# Mutating a minibinder against a Microvirga DUF3016 protein

The target is a DUF3016 domain-containing protein from Microvirga.

Target sequence: MLPLSRRSLLIGLAGMALGSATAPARAQLFRSTQPFPQYFSSFAVDVSVLRAKQLGPFADLIAAAALDQLRISFADRIDPRGPRLVVRLTGLFLTPSPGGGGEHWRNGGGGGGGGTDSLDGEALALGPKGEILARHPQLAVLQVNRSIVDPDEPGRAIEIARNYVLWLRRQLIS

Starting binder: SIFDEEDMSPEEIAKALILYLAQMKKPKRKAFIRFIFKVFSPEVRKAFKYYLEQFEEQIEEQDEQQ

Predicted starting complex, target first:
């Protein structure tokens, strides 16, 4: 597991997504005007980018949790003739300040807003030849004080993976 | 600058700005958002709007579940 950059508020965070969100991702974001399909033949989670970033143990937990949640959250949207829904996850940030975010700032205002975890990726609808029919870029965030599971890093990774899919359902399905 | 455009796409910059917002106290966020719209390029601002909408919806729901 790669440690997230502690105390680096911006550059270290963005650095964990290096090489995964380049100019092609920017072009896809601005050109993604096609409606996303409402029914899918199957679900998959692609964590290959996370594994490449030395997040192997978290990548597997995230893939399992997200896939399980996809099957639950989209159970009413299965059609064998539909495209595949692939969730590609590319960046994970687990805040080094999970409780009371002010503890890391000497003059902080106390318990105002704890740390925030994030999971970066996109949903892809793939046709039968693997062609991309639609994209939905999504950055999920979860304030750590809202977690109902163990606040350690594996539990937080599972929770944000499930939360990613819950938000994805809300974003994709009317 | 801490945001080197050659190393980061407008989309990556926007996501980094959202993560920075997430660490701020809520009253300070509005001023920072206005600053972003004043000083960043149009491409960064467009990407920032996209992720800001997602961010605000998620935070509002989480705050309502207290």
């Amino acid at each position: 597991m790669l440690p997230l950059s502690r105390r680096s508020l911006l550059i270290g965070l963005a650095g964990m997504a290096l090489g995964s969100a380049t100019a092609p991702a920017r072009a896809q974001l601005f050109r993604s005007t096609q409606p996303f399909p409402q029914y899918f033949s199957s679900f998959a989670v692609d964590v290959s980018v996370l594994r490449a970033k030395q997040l192997g143990p978290f990548a597997d937990l995230i893939a399992a949790a997200a896939l399980d949640q996809l099957r639950i959250s989209f159970a009413d949207r299965i059609d064998p003739r539909g495209p595949r829904l692939v969730v590609r996850l590319t960046g994970l940030f687990l805040t080094p300040s999970p409780g009371g975010g002010g503890e890391h700032w000497r003059n902080g205002g106390g318990g105002g807003g704890g740390g925030t975890d994030s999971l970066d990726g996109e949903a892809l609808a793939l046709g039968p030849k693997g062609e991309i029919l639609a994209r939905h870029p999504q950055l999920a965030v979860l304030q750590v004080n809202r977690s109902i599971v163990d606040p350690d890093e594996p539990g937080r990774a599972i929770e944000i993976a499930r939360n990613y899919v819950l938000w994805l359902r809300r974003q994709l399905i009317s | 600058s801490i945001f080197d455009e050659e190393d980061m796409s407008p989309e990556e910059i926007a996501k980094a700005l959202i993560l920075y917002l997430a660490q701020m106290k809520k009253p300070k966020r509005k001023a920072f958002i206005r600053f972003i719209f004043k000083v960043f390029s149009p491409e960064v601002r467009k990407a920032f709007k996209y992720y800001l909408e997602q961010f605000e919806e998620q935070i509002e729901e989480q705050d309502e579940q207290q």

Every structure and binding outcome here comes from prediction, and none has been measured.

## E12A + Q23S

Does E12A + Q23S favour binding or disfavour it?

Prediction: Disfavours it, relative to the starting design.

Both positions lie in the binder's first helix, where E12 grazes target S20, A21 and T22, and Q23 grazes target T95, G115 and T116. With both side chains shortened, the binder cannot be placed reliably. Such light contacts do not reveal which loss matters. The starting design remains the incumbent, the best so far.

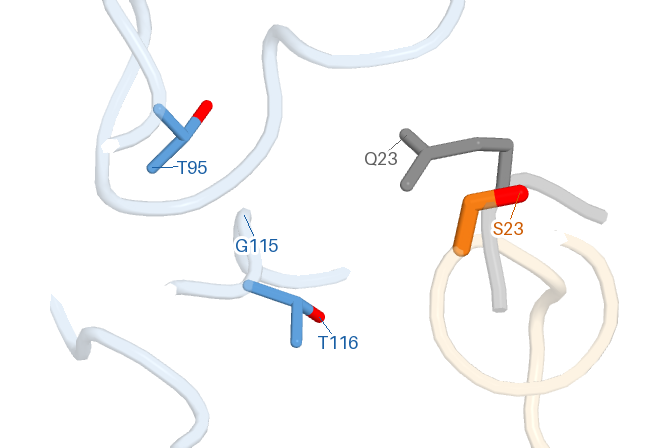
Q23S beside target T95, G115 and T116, with the old side chain gray, the new one orange and target residues blue. These views use one predicted model apiece and draw its polar contacts as dashes; the text goes by what most predictions agree on, which may be fewer bonds.

## E11N

Does E11N make the binder–target association less stable?

Prediction: No, stability is about the same.

In the first helix, E11 rests against target A25 and L29 and hydrogen-bonds to the backbone of R26. Asparagine keeps no lasting contact, the binder shifts, and its K15 leaves target L139. These contacts appear dispensable here, but the mutation is not kept.

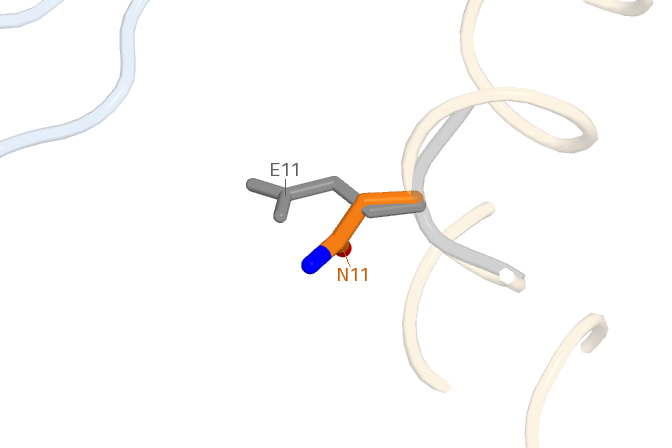
E11N, with the old binder laid onto the new pose and no target residue close enough to draw.

## K25R

How would you describe the impact of K25R on binding?

Prediction: Negligible, most likely.

The binder's loop residue K25 has no regular partner. Arginine keeps the positive charge and only brushes target G110 to G113, which offer no side chains to grip. The pose shifts and binder Q62 loses a hydrogen bond to target Q143. The incumbent stays.

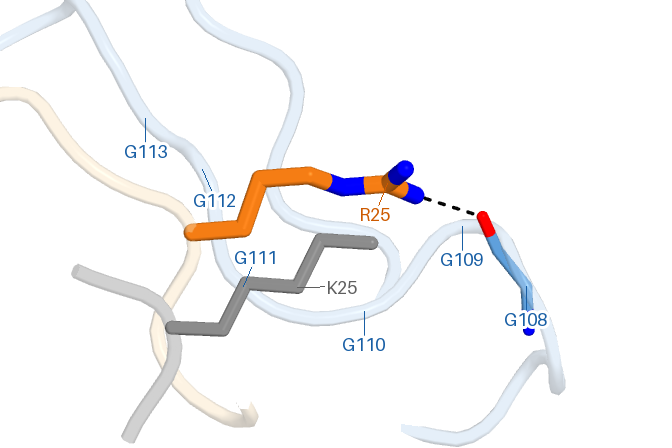
K25R beside the target's glycines G108 to G113.

## Y50R + Q62A

Is binding to the target worse or better with Y50R + Q62A?

Prediction: Worse.

In the third helix, Y50 lies against target L29 and P137 and hydrogen-bonds to the P137 backbone. Binder Q62 touches target L142 and forms hydrogen bonds with V141, Q143 and R146. The mutant has no dependable bound structure. Losing either the aromatic ring or the hydrogen-bonding amide could be responsible.

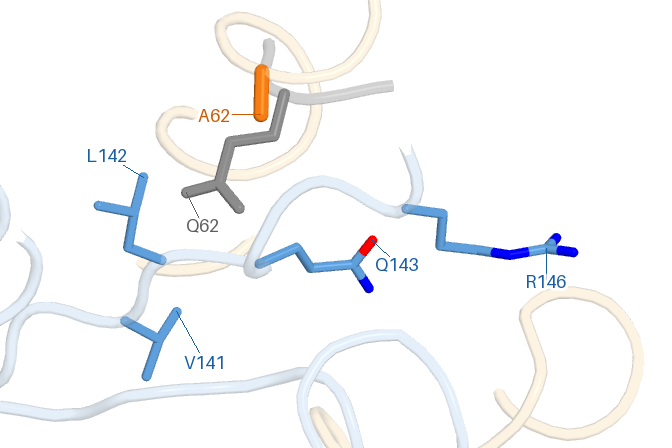
Q62A with target V141, L142, Q143 and R146.

## D7T + Y50Q

Could D7T + Y50Q cost the binder some of its grip on the target?

Prediction: Yes, the grip loosens.

No convincing pose emerges. Binder D7 sits in a loop without a stable target contact, so suspicion falls on Y50Q: glutamine lacks the broad ring that covers target L29 and P137. The paired change cannot confirm this.

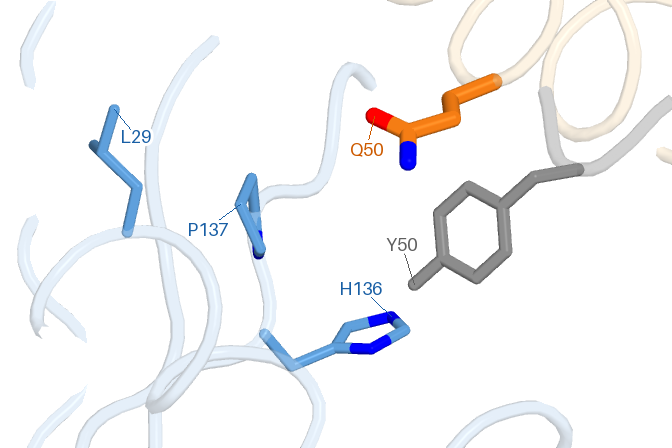
Y50Q with target L29, H136 and P137.

## Y50L + Y51W

If Y50L + Y51W were the only difference from the incumbent, would binding remain the same?

Prediction: No, it would decrease.

These third-helix neighbours meet a nonpolar surface, Y50 at target L29 and P137, and Y51 at target L139. Both replacements are hydrophobic, yet the mutant's placement is uncertain. Leucine lacks tyrosine's hydrogen-bonding hydroxyl, and tryptophan may be too bulky, so either could contribute.

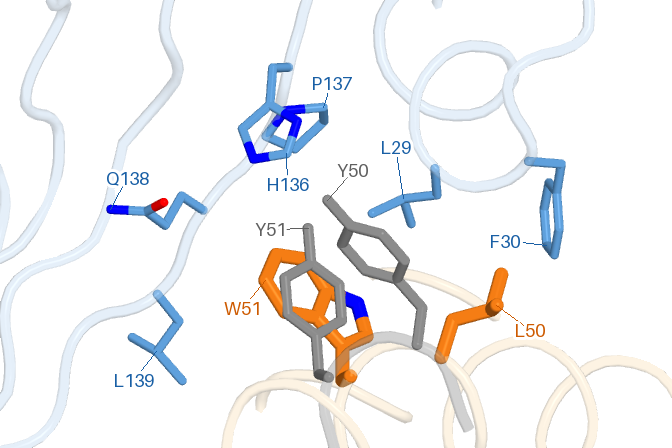
Y50L + Y51W with target L29, F30 and H136 to L139.

## F55L

Does F55L favour binding or disfavour it?

Prediction: Disfavours it.

F55, in the binder's third helix, presses against target V141. Changing it alone to leucine leaves no reliable pose. Since leucine is also hydrophobic, the ring's reach or flat shape probably matters.

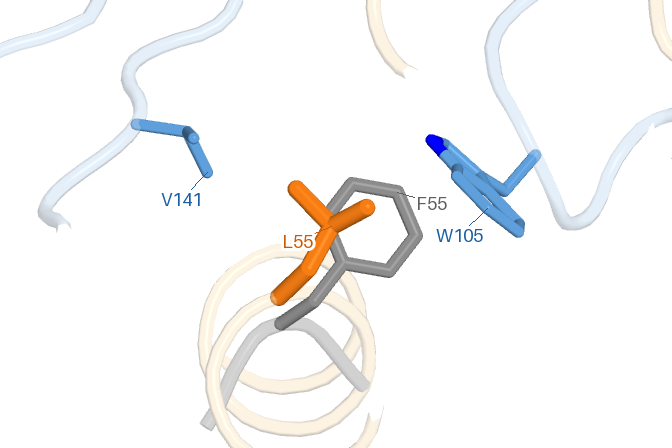
F55L with target W105 and V141.

## E11V + K46E

Does E11V + K46E make the binder–target association less stable?

Prediction: No, association becomes far more stable.

E11 in the first helix gives up target A25, R26 and L29, and K46 in the third gives up target F30. Neither replacement finds a steady partner, the pose shifts, and binder E57 loses its hydrogen bond to target Q171.

These losses do not explain the gain. Charge might: target F30 adjoins the positive R31, which could favour a nearby glutamate over a lysine. Both mutations are carried forward in the new incumbent.

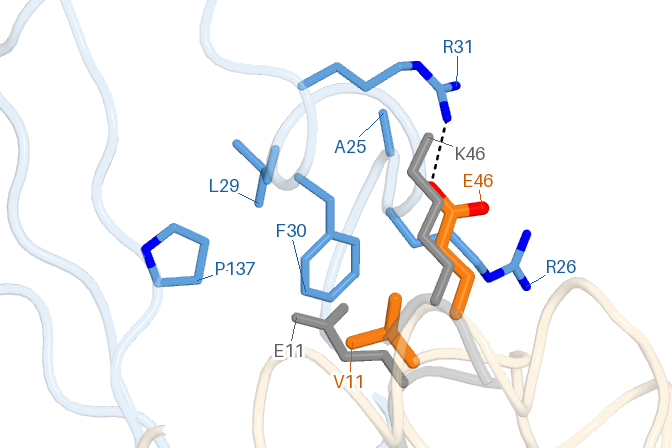
E11V + K46E with target A25, R26, L29, F30, R31 and P137.

## E43A

How would you describe the impact of E43A on binding?

Prediction: Strongly negative, most likely.

E43, in the third helix, has no consistent target contact, while alanine skims target T22 and A25. The binder moves and its F35 comes away from target L4. Removing a negative charge may matter, but the local contacts hardly explain so large a drop.

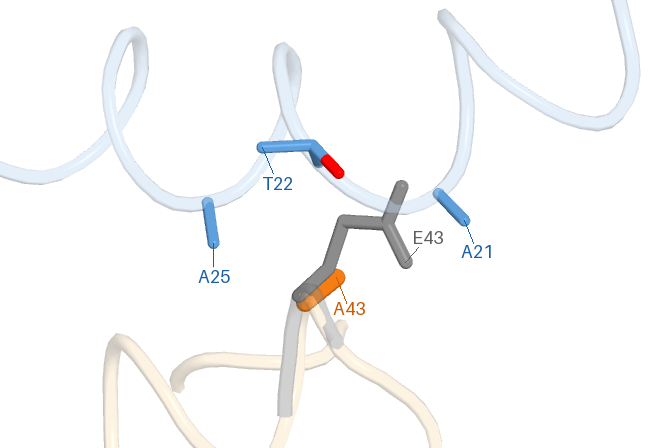
E43A with target A21, T22 and A25.

## A16Q

Is binding to the target worse or better with A16Q?

Prediction: Much worse.

The small A16 in the first helix tucks against target L13. Glutamine loses that contact, the pose changes, and binder F35 parts from target L4. A longer, polar side chain probably fits poorly in this close hydrophobic spot.

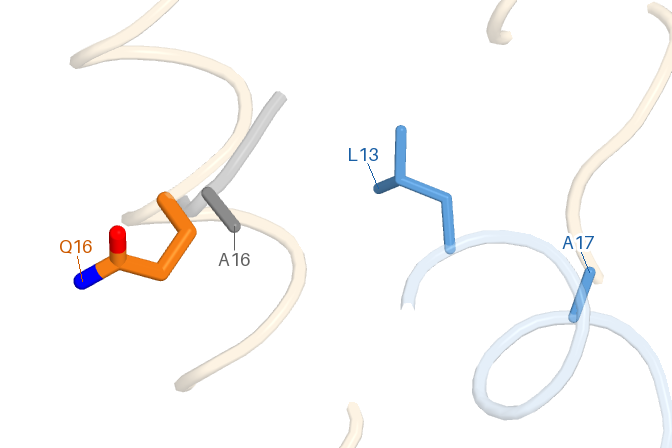
A16Q with target L13 and A17.

## V11P + Q66M

Could V11P + Q66M cost the binder some of its grip?

Prediction: Yes, the grip loosens.

Neither valine nor proline at binder position 11 holds a steady contact. At the binder's tip, Q66 grazes target G108 and methionine does not. So small a change explains little. Proline may disturb the first helix, though its effect is not isolated.

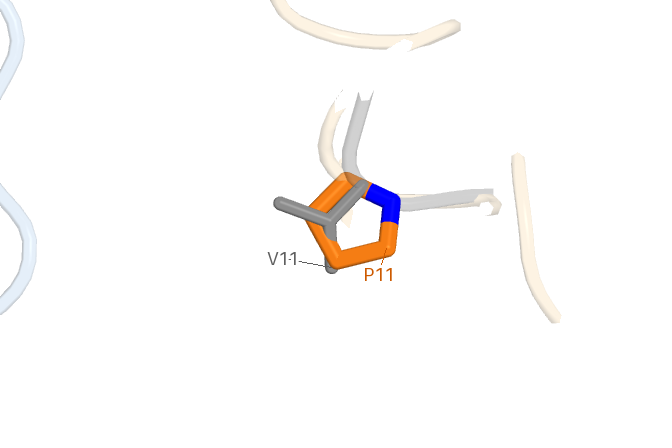
V11P, with the old binder laid onto the new pose and no target residue near enough to show.

## I2T + E12K

If I2T + E12K were the only difference from the incumbent, would binding remain the same?

Prediction: No, it would decrease sharply.

I2, in the binder's opening loop, brushes target R7, and E12 in the first helix leans on target S20. The mutant finds no trustworthy pose. Reversing a negative charge may be costly against an arginine-bearing stretch of the target, but I2T could share the blame.

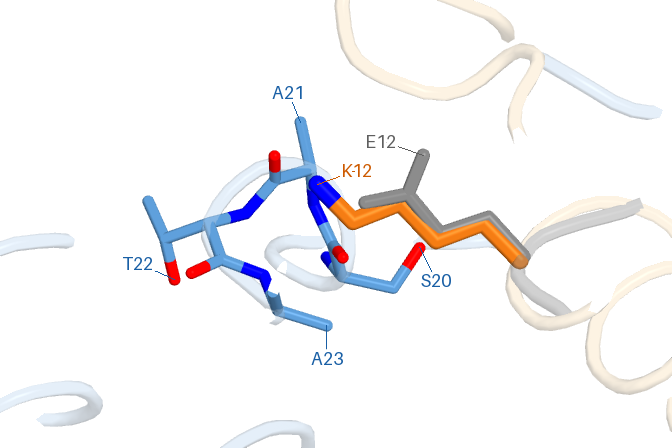
E12K, laid onto the earlier design's pose, with target S20 to A23.

## E46K

Does E46K favour binding or disfavour it?

Prediction: Strongly disfavours it.

Restoring lysine in the third helix recovers the contact with target F30 that glutamate lacks, so an added contact need not be a gain. Because binder V11 stays, this reversal isolates position 46 and shows that the incumbent's predicted advantage depends on E46. Electrostatics, perhaps involving target R31, is a plausible reason.

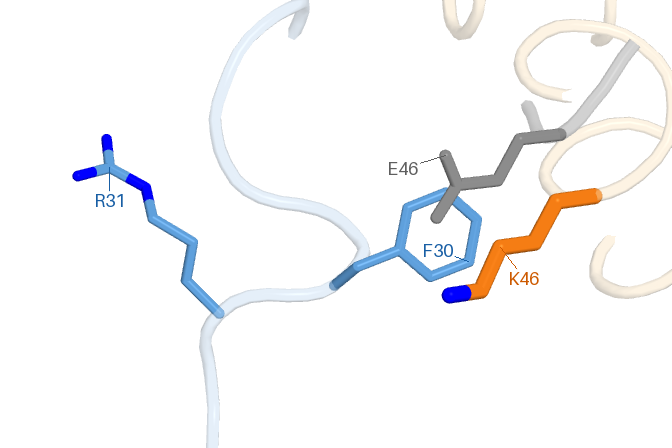
E46K with target F30 and R31.

## F55W + Q66W

Does F55W + Q66W make the binder–target association less stable?

Prediction: Yes, association becomes far less stable.

In the incumbent, F55 of the third helix sits on target V141 and the terminal Q66 just reaches target G108. With two tryptophans, no clear binding arrangement appears. Together with F55L, this suggests that phenylalanine is the best-fitting size tried, although Q66W may also do harm.

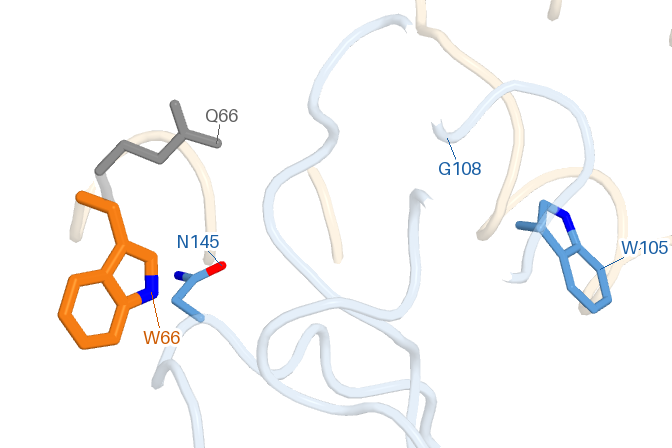
Q66W with target W105, G108 and N145.

## D4Y

How would you describe the impact of D4Y on binding?

Prediction: Strongly negative, most likely.

D4, in the opening loop, lightly touches target L10, whereas tyrosine finds no lasting partner. The binder shifts, and its Q23 gains a backbone-to-backbone hydrogen bond with target G114. The contacts leave the drop unexplained, though once again an acidic residue has been removed.

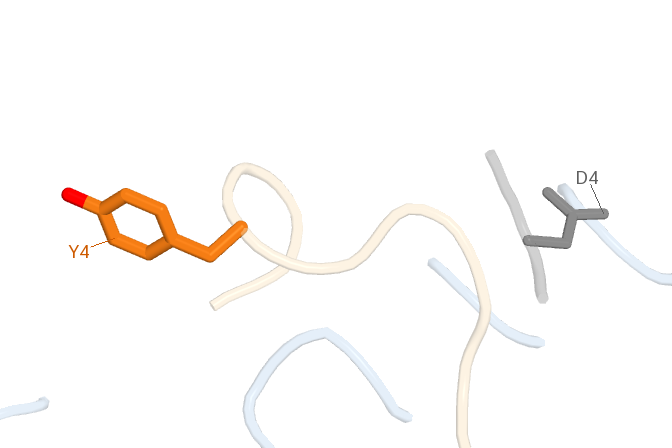
D4Y, with the old binder laid onto the new pose and no target residue within drawing range.

## E12Q + K15R

Is binding to the target worse or better with E12Q + K15R?

Prediction: Much worse.

In the first helix, E12Q loses the contact with target S20. K15R keeps the salt bridge to target D120 and adds a hydrogen bond to T90, but the pose moves and binder F35 leaves target L4. The lost negative charge, arginine's larger head or both could be at fault.

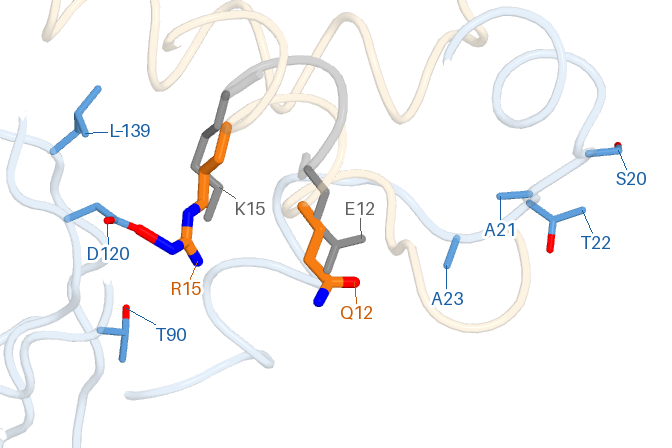
E12Q + K15R with target S20 to A23, T90, D120 and L139.

## L19I

Could L19I cost the binder some of its grip on the target?

Prediction: No, the grip tightens.

L19, in the first helix, lies against target F93. Isoleucine keeps that contact and adds target M16 and S118. It is the same size as leucine but branches closer to the backbone, which apparently suits this largely nonpolar patch. The mutation is carried forward.

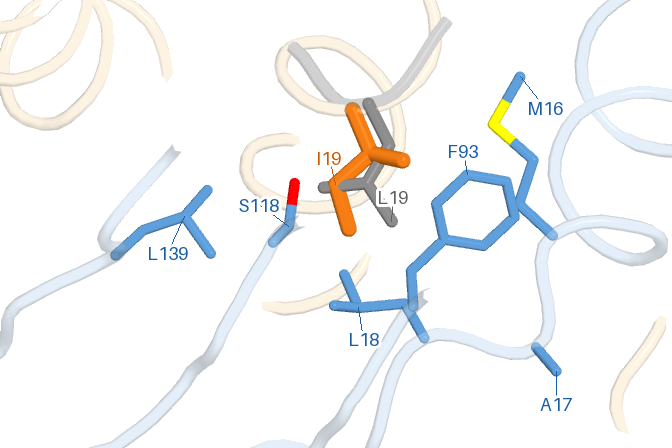
L19I with target M16, A17, L18, F93, S118 and L139.

## What does this target want from a binder?

The best design overall is E11V + L19I + K46E. It is predicted to bind far better than the start, with a confidently modelled interface.

Final binder: SIFDEEDMSPVEIAKALIIYLAQMKKPKRKAFIRFIFKVFSPEVREAFKYYLEQFEEQIEEQDEQQ

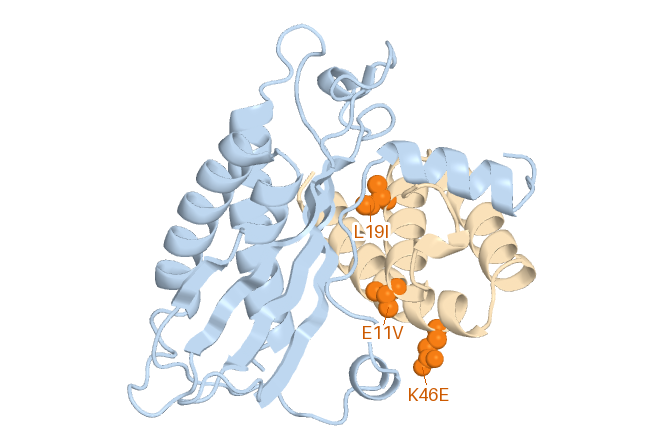
The final complex, with the target pale blue, the binder pale orange and side chains that differ from the start as orange spheres.

The predictions favour a third helix that lines the target's P137 to Q143 strand with aromatic rings and amides. Binder Y50, Y51 and F55 cover target P137, L139 and V141, while binder Q54, Q58 and Q62 hydrogen-bond to the strand's backbone. Of these, only F55 is tested alone. Nearby, binder E57 and E61 pair with target Q171 and R170.

In the first helix, they favour close hydrophobic fit: a small alanine at 16 against target L13, and isoleucine at 19 against target M16 and F93. Binder K15 supplies a salt bridge to target D120. Binder Y20, F32, F35 and F40 gather around target L9, and several much poorer mutants lose the contact between binder F35 and target L4.

They also appear to favour acidic residues at binder positions 4, 43 and 46, and possibly 12, even where direct contact is slight or absent. The changes to avoid are removing those charges, putting lysine at 46, glutamine at 16 or leucine at 55 and, on the weaker evidence of paired mutations, replacing Y50 or placing proline at 11.